A minibinder against an Elusimicrobiota acetyltransferase, change by change

The starting design was a 77-residue minibinder that lay against an acetyltransferase from an Elusimicrobiota bacterium, touching it with a helix, a loop and two strands. All structures and binding outcomes here were predicted, and none were measured.

Target sequence: MPGSIIVRGESSNERAKIEGVVDDAFSDPRVRTLIRNLRKSAMFKLDLSCVADIDRVPVGYVVYFPVMIQGNGRAVKAVHMSPIAVKDVPERQGVGERLVRHGIQRAHSLGYEIVLVMGPADYFSYFGFQQASPFGIKANLPVPDDHFMVHFIRPELAETSTGVVLYPPGVLSV

Starting design: MSKKRKKRIKRMAKFLDRLIEFFEGGEVKKDVVPLFIQGPDGVAVVADDPKEFLKNLKEIRKKVEVEEEKAKKEEKK

A model of the two together, with the target as the first chain:
Amino acid sequence: MPGSIIVRGESSNERAKIEGVVDDAFSDPRVRTLIRNLRKSAMFKLDLSCVADIDRVPVGYVVYFPVMIQGNGRAVKAVHMSPIAVKDVPERQGVGERLVRHGIQRAHSLGYEIVLVMGPADYFSYFGFQQASPFGIKANLPVPDDHFMVHFIRPELAETSTGVVLYPPGVLSV
Amino acid sequence: MSKKRKKRIKRMAKFLDRLIEFFEGGEVKKDVVPLFIQGPDGVAVVADDPKEFLKNLKEIRKKVEVEEEKAKKEEKK
Repeated sequence: MPGSIIVRGESSNERAKIEGVVDDAFSDPRVRTLIRNLRKSAMFKLDLSCVADIDRVPVGYVVYFPVMIQGNGRAVKAVHMSPIAVKDVPERQGVGERLVRHGIQRAHSLGYEIVLVMGPADYFSYFGFQQASPFGIKANLPVPDDHFMVHFIRPELAETSTGVVLYPPGVLSV
Repeated sequence: MSKKRKKRIKRMAKFLDRLIEFFEGGEVKKDVVPLFIQGPDGVAVVADDPKEFLKNLKEIRKKVEVEEEKAKKEEKK
């Protein structure tokens, strides 16, 4: 029988194992560099870093970092989700969904109300995201409208969460 | 040759073609780029400057094109 997927928060001293997951998931080693730079920044929160295990072996990783939405309305607590790394193994079915579901619940428990991601709509709709632009949510970086995606932890927030998402310079630099 | 692998290659190509079209379109400020866009199936676009970003997109697309050609040859047996 396949092992159970267990999603948990990141523990200290797991960097090497997590980097192994990331390097397996992405062919570009600069993704590992982005994560290292995030960890050095003031934006990094260990509580927003999640790992998926199968049989006590890490096979998935997701990290969130806080972002600001600048607009005329109330300040809304938001996180950006990036990256989502899942090892290319036969047992990977459902790992990405479990990571995202757990990560969103964790972000909610910490007071965040909105989750953002950059990637294609047809891929991220699988994870419950939708295009941000119809809600008046835009990035301060160039990205196609169908690649800037949002999840509202509570649906009623869609009407009060408009604005420009401010991505700080240098955090995701390679 | 797996239909699963061919679907993966097609998704990667679609993702990259969309981004190349967008950044070549001329309406995007060339001194500001996204630093990370998550693609499907282990593809991602990462860059630290505008000129390298479009070059990197095209280089990744060429690698995917090679995989497309390999998949076509394997399909023919």

The binder's first helix rested F15, L19, F22 and F23 on a surface formed by target P120, P142, V143, P144 and H147. Its R8, K14 and R18 formed salt bridges with target D88, D122 and D146. In its first strand, F36 sat among target F26, V31, L34, S82 and P83, while Q38 reached I84, M118 and F124. Each candidate changed one binder residue in the best design so far and was compared with that design.

R8→M, in the first helix, left predicted binding essentially unchanged. Arginine had paired with target D88 but also lay near the positively charged R92, whereas methionine made no lasting contact. Losing an attraction and a repulsion together may have evened out. The starting design stayed in place.

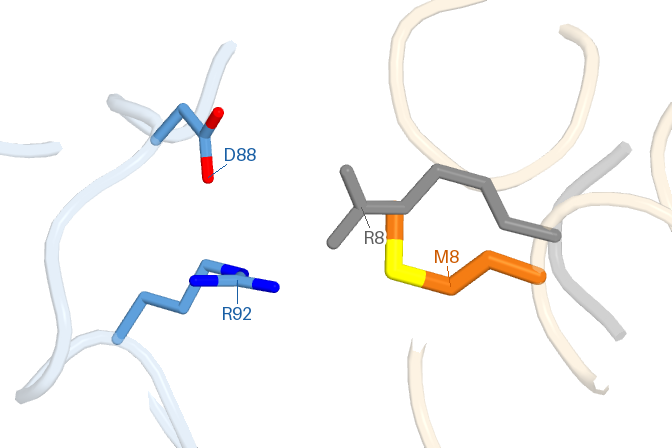
R8→M beside target D88 and R92, with the old side chain gray, the new one orange and target residues blue. In every panel, a dashed line is a polar contact in that particular model; the description keeps to bonds found in a majority of the models.

F23→Y, further along that helix, improved predicted binding. Phenylalanine had leaned on target P142. Tyrosine kept that contact, reached P144 and hydrogen-bonded to the P142 backbone, so its hydroxyl probably added a polar anchor while the ring still covered proline. Elsewhere, binder V33 gained a backbone hydrogen bond with target V174, though binder V46 lost one to R30. This became the best design so far.

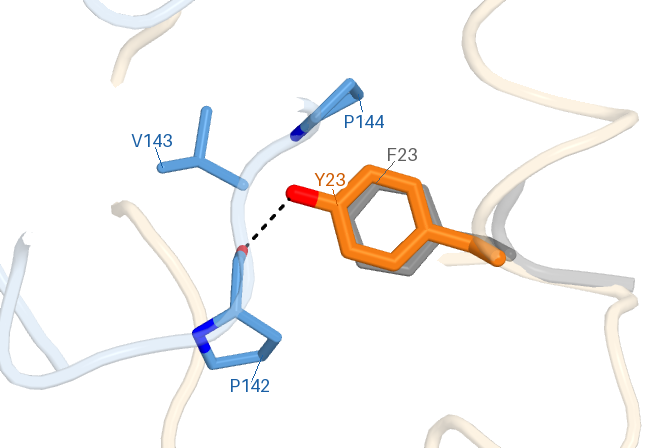
F23→Y with target P142, V143 and P144.

With P34→S, in the binder's loop, predicted binding was sharply reduced. Proline had nestled against target M118 and L141; serine lay against L172 and S173 instead. Proline's rigid, nonpolar ring may both shape the loop and suit those hydrophobic neighbors. The change was dropped.

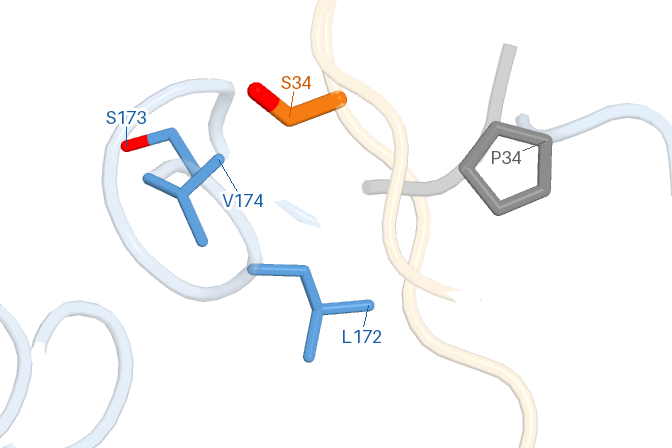
P34→S near target L172, S173 and V174, with the old binder overlaid on the new pose.

Q38→Y, in the first strand, greatly reduced predicted binding and was set aside. Glutamine had hydrogen-bonded to the backbone of target I84, touched I84 and F124, and paired its own backbone with that of M118. Tyrosine met Y123 and F124 but made neither bond, suggesting that aromatic contact could not replace them.

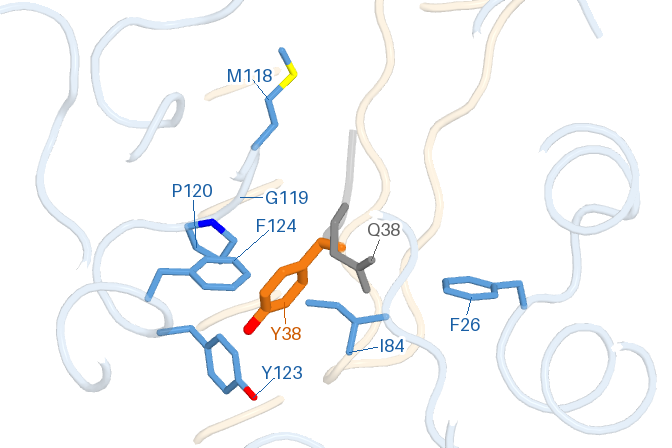
Q38→Y among target I84, M118, Y123 and F124.

Predicted binding was much reduced by F22→K, in the first helix. The phenylalanine ring had spanned target P142, V143 and P144, while lysine reached only P144. A flexible, charged chain is probably a poor cover for this nonpolar patch. Phenylalanine stayed.

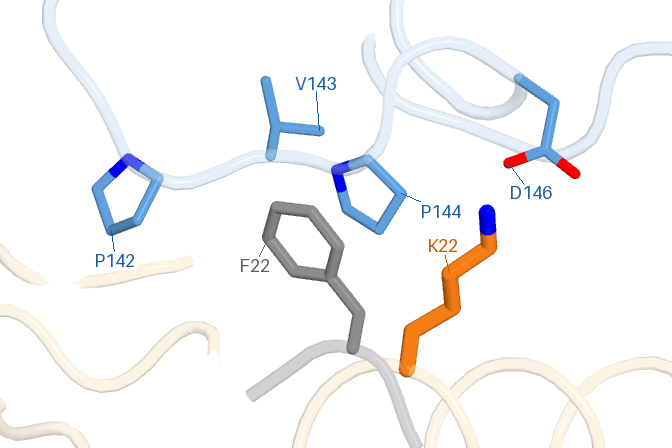
F22→K with target P142, V143, P144 and D146.

Q38→W reduced predicted binding by a wide margin and was discarded. Tryptophan found no stable contact in place of glutamine's bonds to target I84 and M118. The binder also shifted, separating its K14 from target D122. The large ring may not have fitted where glutamine sat.

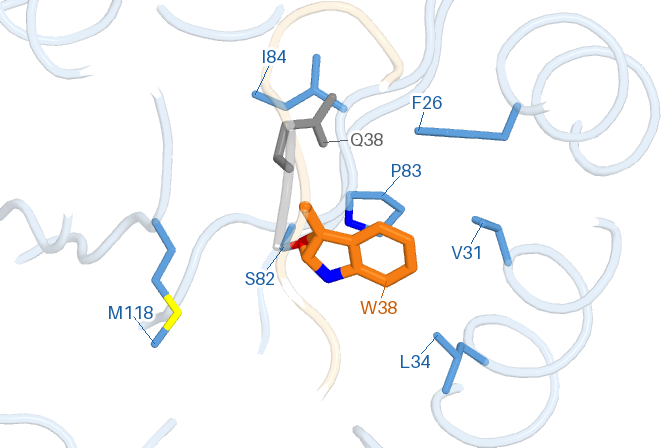
Q38→W with target F26, S82, P83, I84 and M118.

For Q38→G, predicted binding was heavily reduced. Glycine only grazed target M118, G119, P120 and F124, and both hydrogen bonds were gone. With no side chain there was nothing to crowd the site, so excess bulk alone could not explain the results at this position. Glutamine was retained.

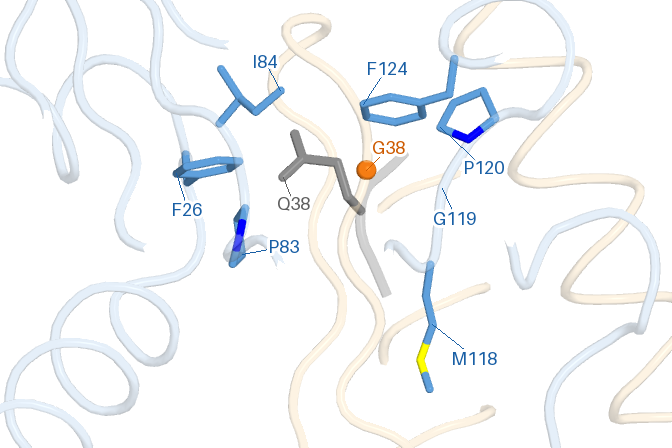
Q38→G near target I84, M118, G119, P120 and F124.

After L35→Y, in the loop, predicted binding was about the same. Leucine had touched target L34, L172, S173 and V174 and made a backbone hydrogen bond with L172. Tyrosine lost that bond but stayed against L172 and reached F65 and Y167, perhaps trading one set of contacts for a comparable one. The best design so far kept leucine.

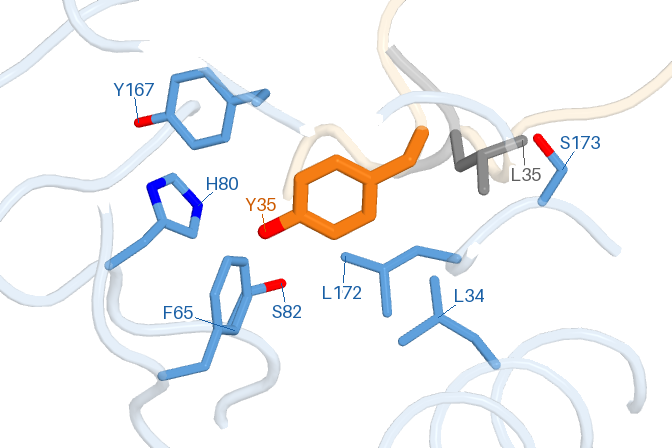
L35→Y among target L34, F65, Y167, L172 and S173.

F22→A reduced predicted binding and was not kept. Alanine touched target P144 but not P142 or V143, and the neighboring binder Y23 lost contact with P142. A methyl group was presumably too small to cover the patch.

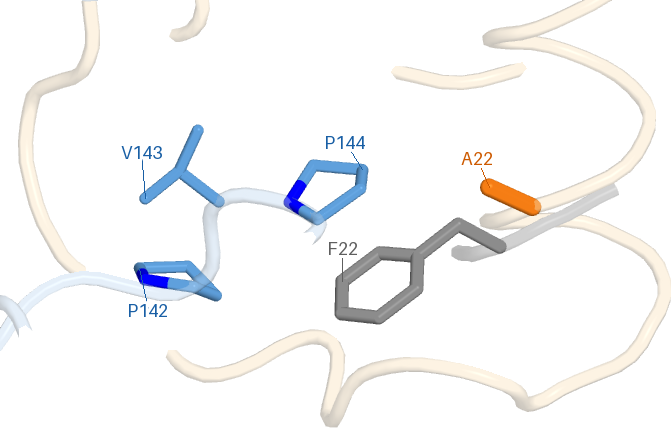
F22→A with target P142, V143 and P144.

F22→L brought a large reduction in predicted binding and was also dropped. Leucine is hydrophobic, yet it too touched only target P144, which suggests that the flat ring mattered more than greasiness alone. The contacts did not explain why it fared worse than alanine.

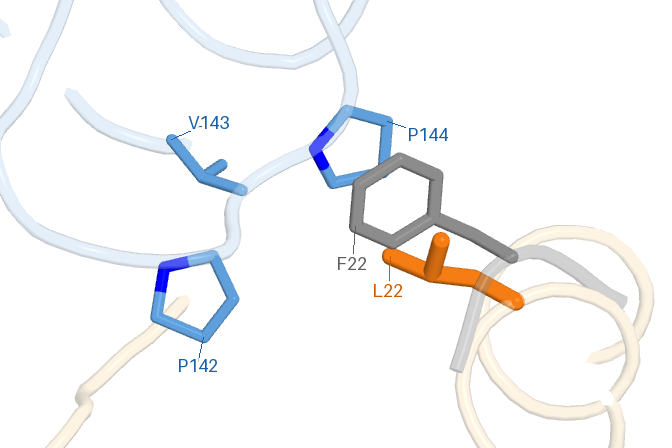
F22→L with target P142, V143 and P144.

Predicted binding was reduced with P50→V, in the binder's second helix. Proline had rested on target V174, and valine held no consistent contact. The backbone bond between binder V33 and target V174 also disappeared. Proline may have helped seat this end of the target chain, and it remained.

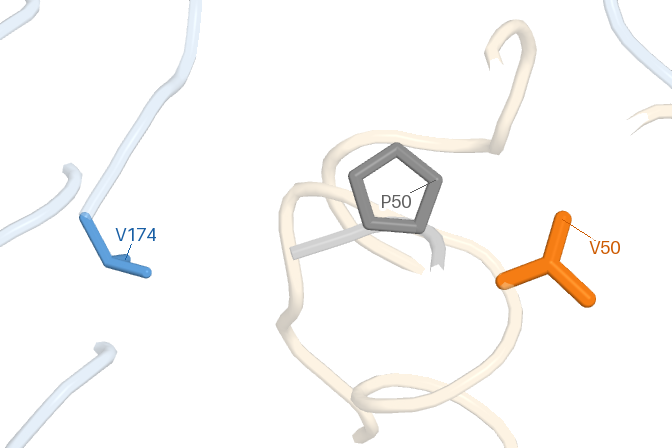
P50→V beside target V174.

Q38→E strongly reduced predicted binding. Glutamate kept the backbone pairing with target M118, but it hydrogen-bonded to S82 instead of the I84 backbone and lay against S82, P83 and M118. Although nearly the same shape as glutamine, charged glutamate cannot donate a hydrogen bond from its side chain. Every substitute tried here lost the I84 bond, which points to the neutral amide as the likely requirement. The change was rejected.

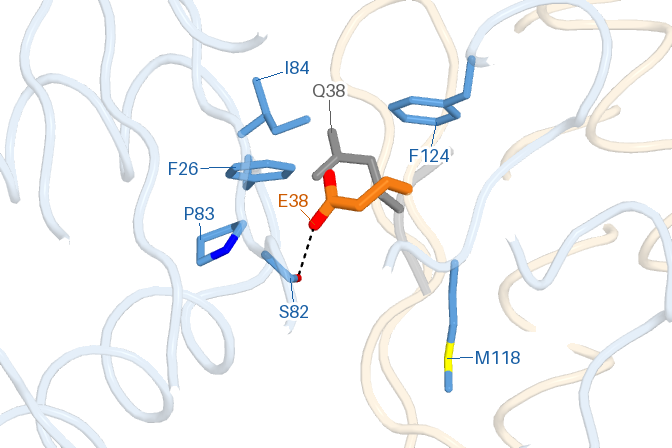
Q38→E among target S82, P83, I84, M118 and F124.

With F22→S, predicted binding was reduced, so phenylalanine stayed. Small, polar serine touched only target P144, probably leaving P142 and V143 less covered. As with alanine, the cost was smaller than for lysine or leucine, despite the same remaining partner.

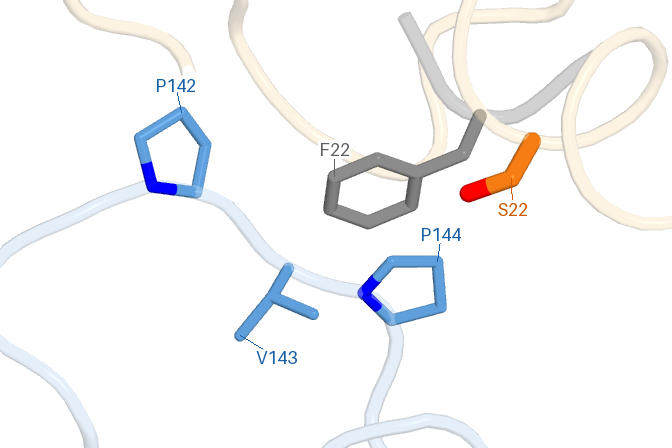
F22→S with target P142, V143 and P144.

Predicted binding improved with F22→Y. Tyrosine preserved the contacts with target P142, V143 and P144 and added a hydrogen bond to the V143 backbone. The ring apparently supplied the coverage that the nonaromatic substitutes lacked, and the hydroxyl a further anchor. This candidate, carrying both Y22 and Y23, became the best design so far.

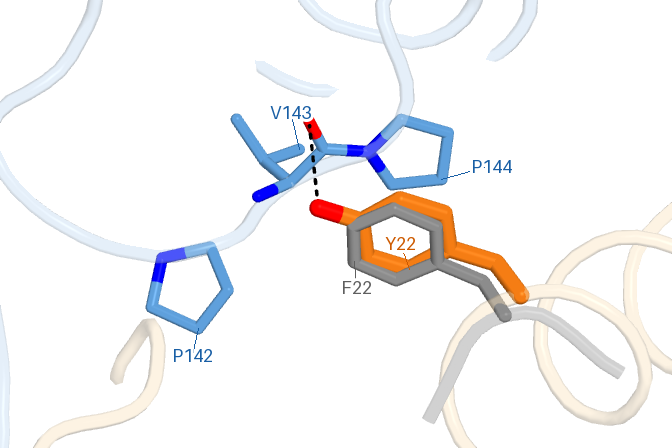
F22→Y with target P142, V143 and P144.

P34→S, now tried alongside both tyrosines, greatly reduced predicted binding. This time serine touched target S173 and hydrogen-bonded to its backbone, but it again gave up proline's contacts with M118 and L141. The new bond evidently did not make up for losing the ring, and proline was kept.

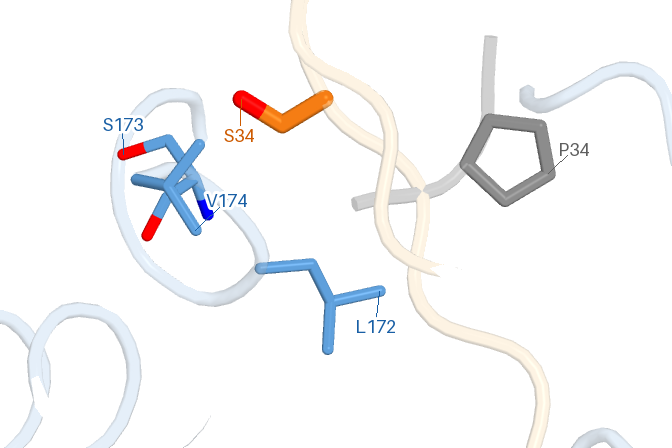
P34→S by target L172, S173 and V174, with the earlier binder superimposed on the new pose.

A44→I, in the second strand, left predicted binding much reduced and was not adopted. Alanine had sat against target F26. Isoleucine made no persistent contact, and binder F36 lost its hold on F26 too. The larger, branched side chain may have disturbed a close fit.

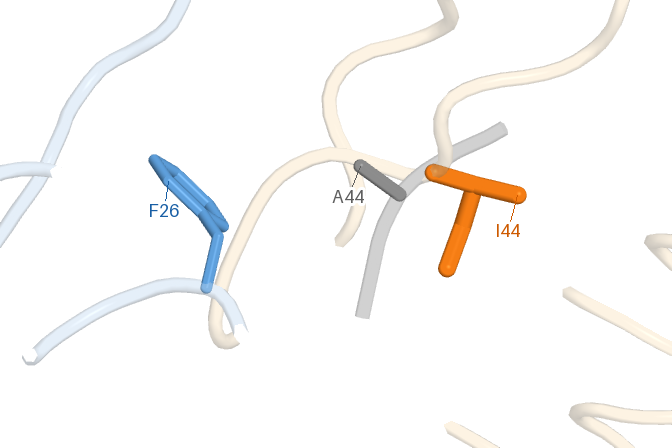
A44→I beside target F26.

The best design overall carried F22→Y + F23→Y. Its predicted binding was greatly improved over the start, and its interface was modelled with confidence.

Final design: MSKKRKKRIKRMAKFLDRLIEYYEGGEVKKDVVPLFIQGPDGVAVVADDPKEFLKNLKEIRKKVEVEEEKAKKEEKK

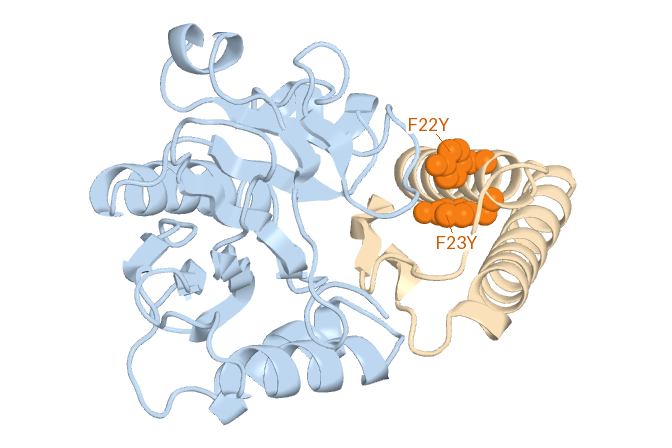
The final complex, with the target pale blue, the binder pale orange and the side chains that differ from the start as orange spheres.

For this target, the predictions favor tyrosines at binder positions 22 and 23, with rings covering target P142 to P144 and hydroxyls bonding to the backbone there. They favor glutamine at 38, linking to target I84 and M118, proline at 34 against M118 and L141, proline at 50 against V174, and a small residue such as alanine at 44 against F26. Binder F15, L19, F36 and the salt bridges from K14 and R18 also belonged to the modelled interface, but were never varied. Positions 8 and 35 each tolerated the one substitute tried. The predictions argue against nonaromatic residues at 22, serine at 34, valine at 50, added bulk at 44, and aromatic, acidic or absent side chains at 38.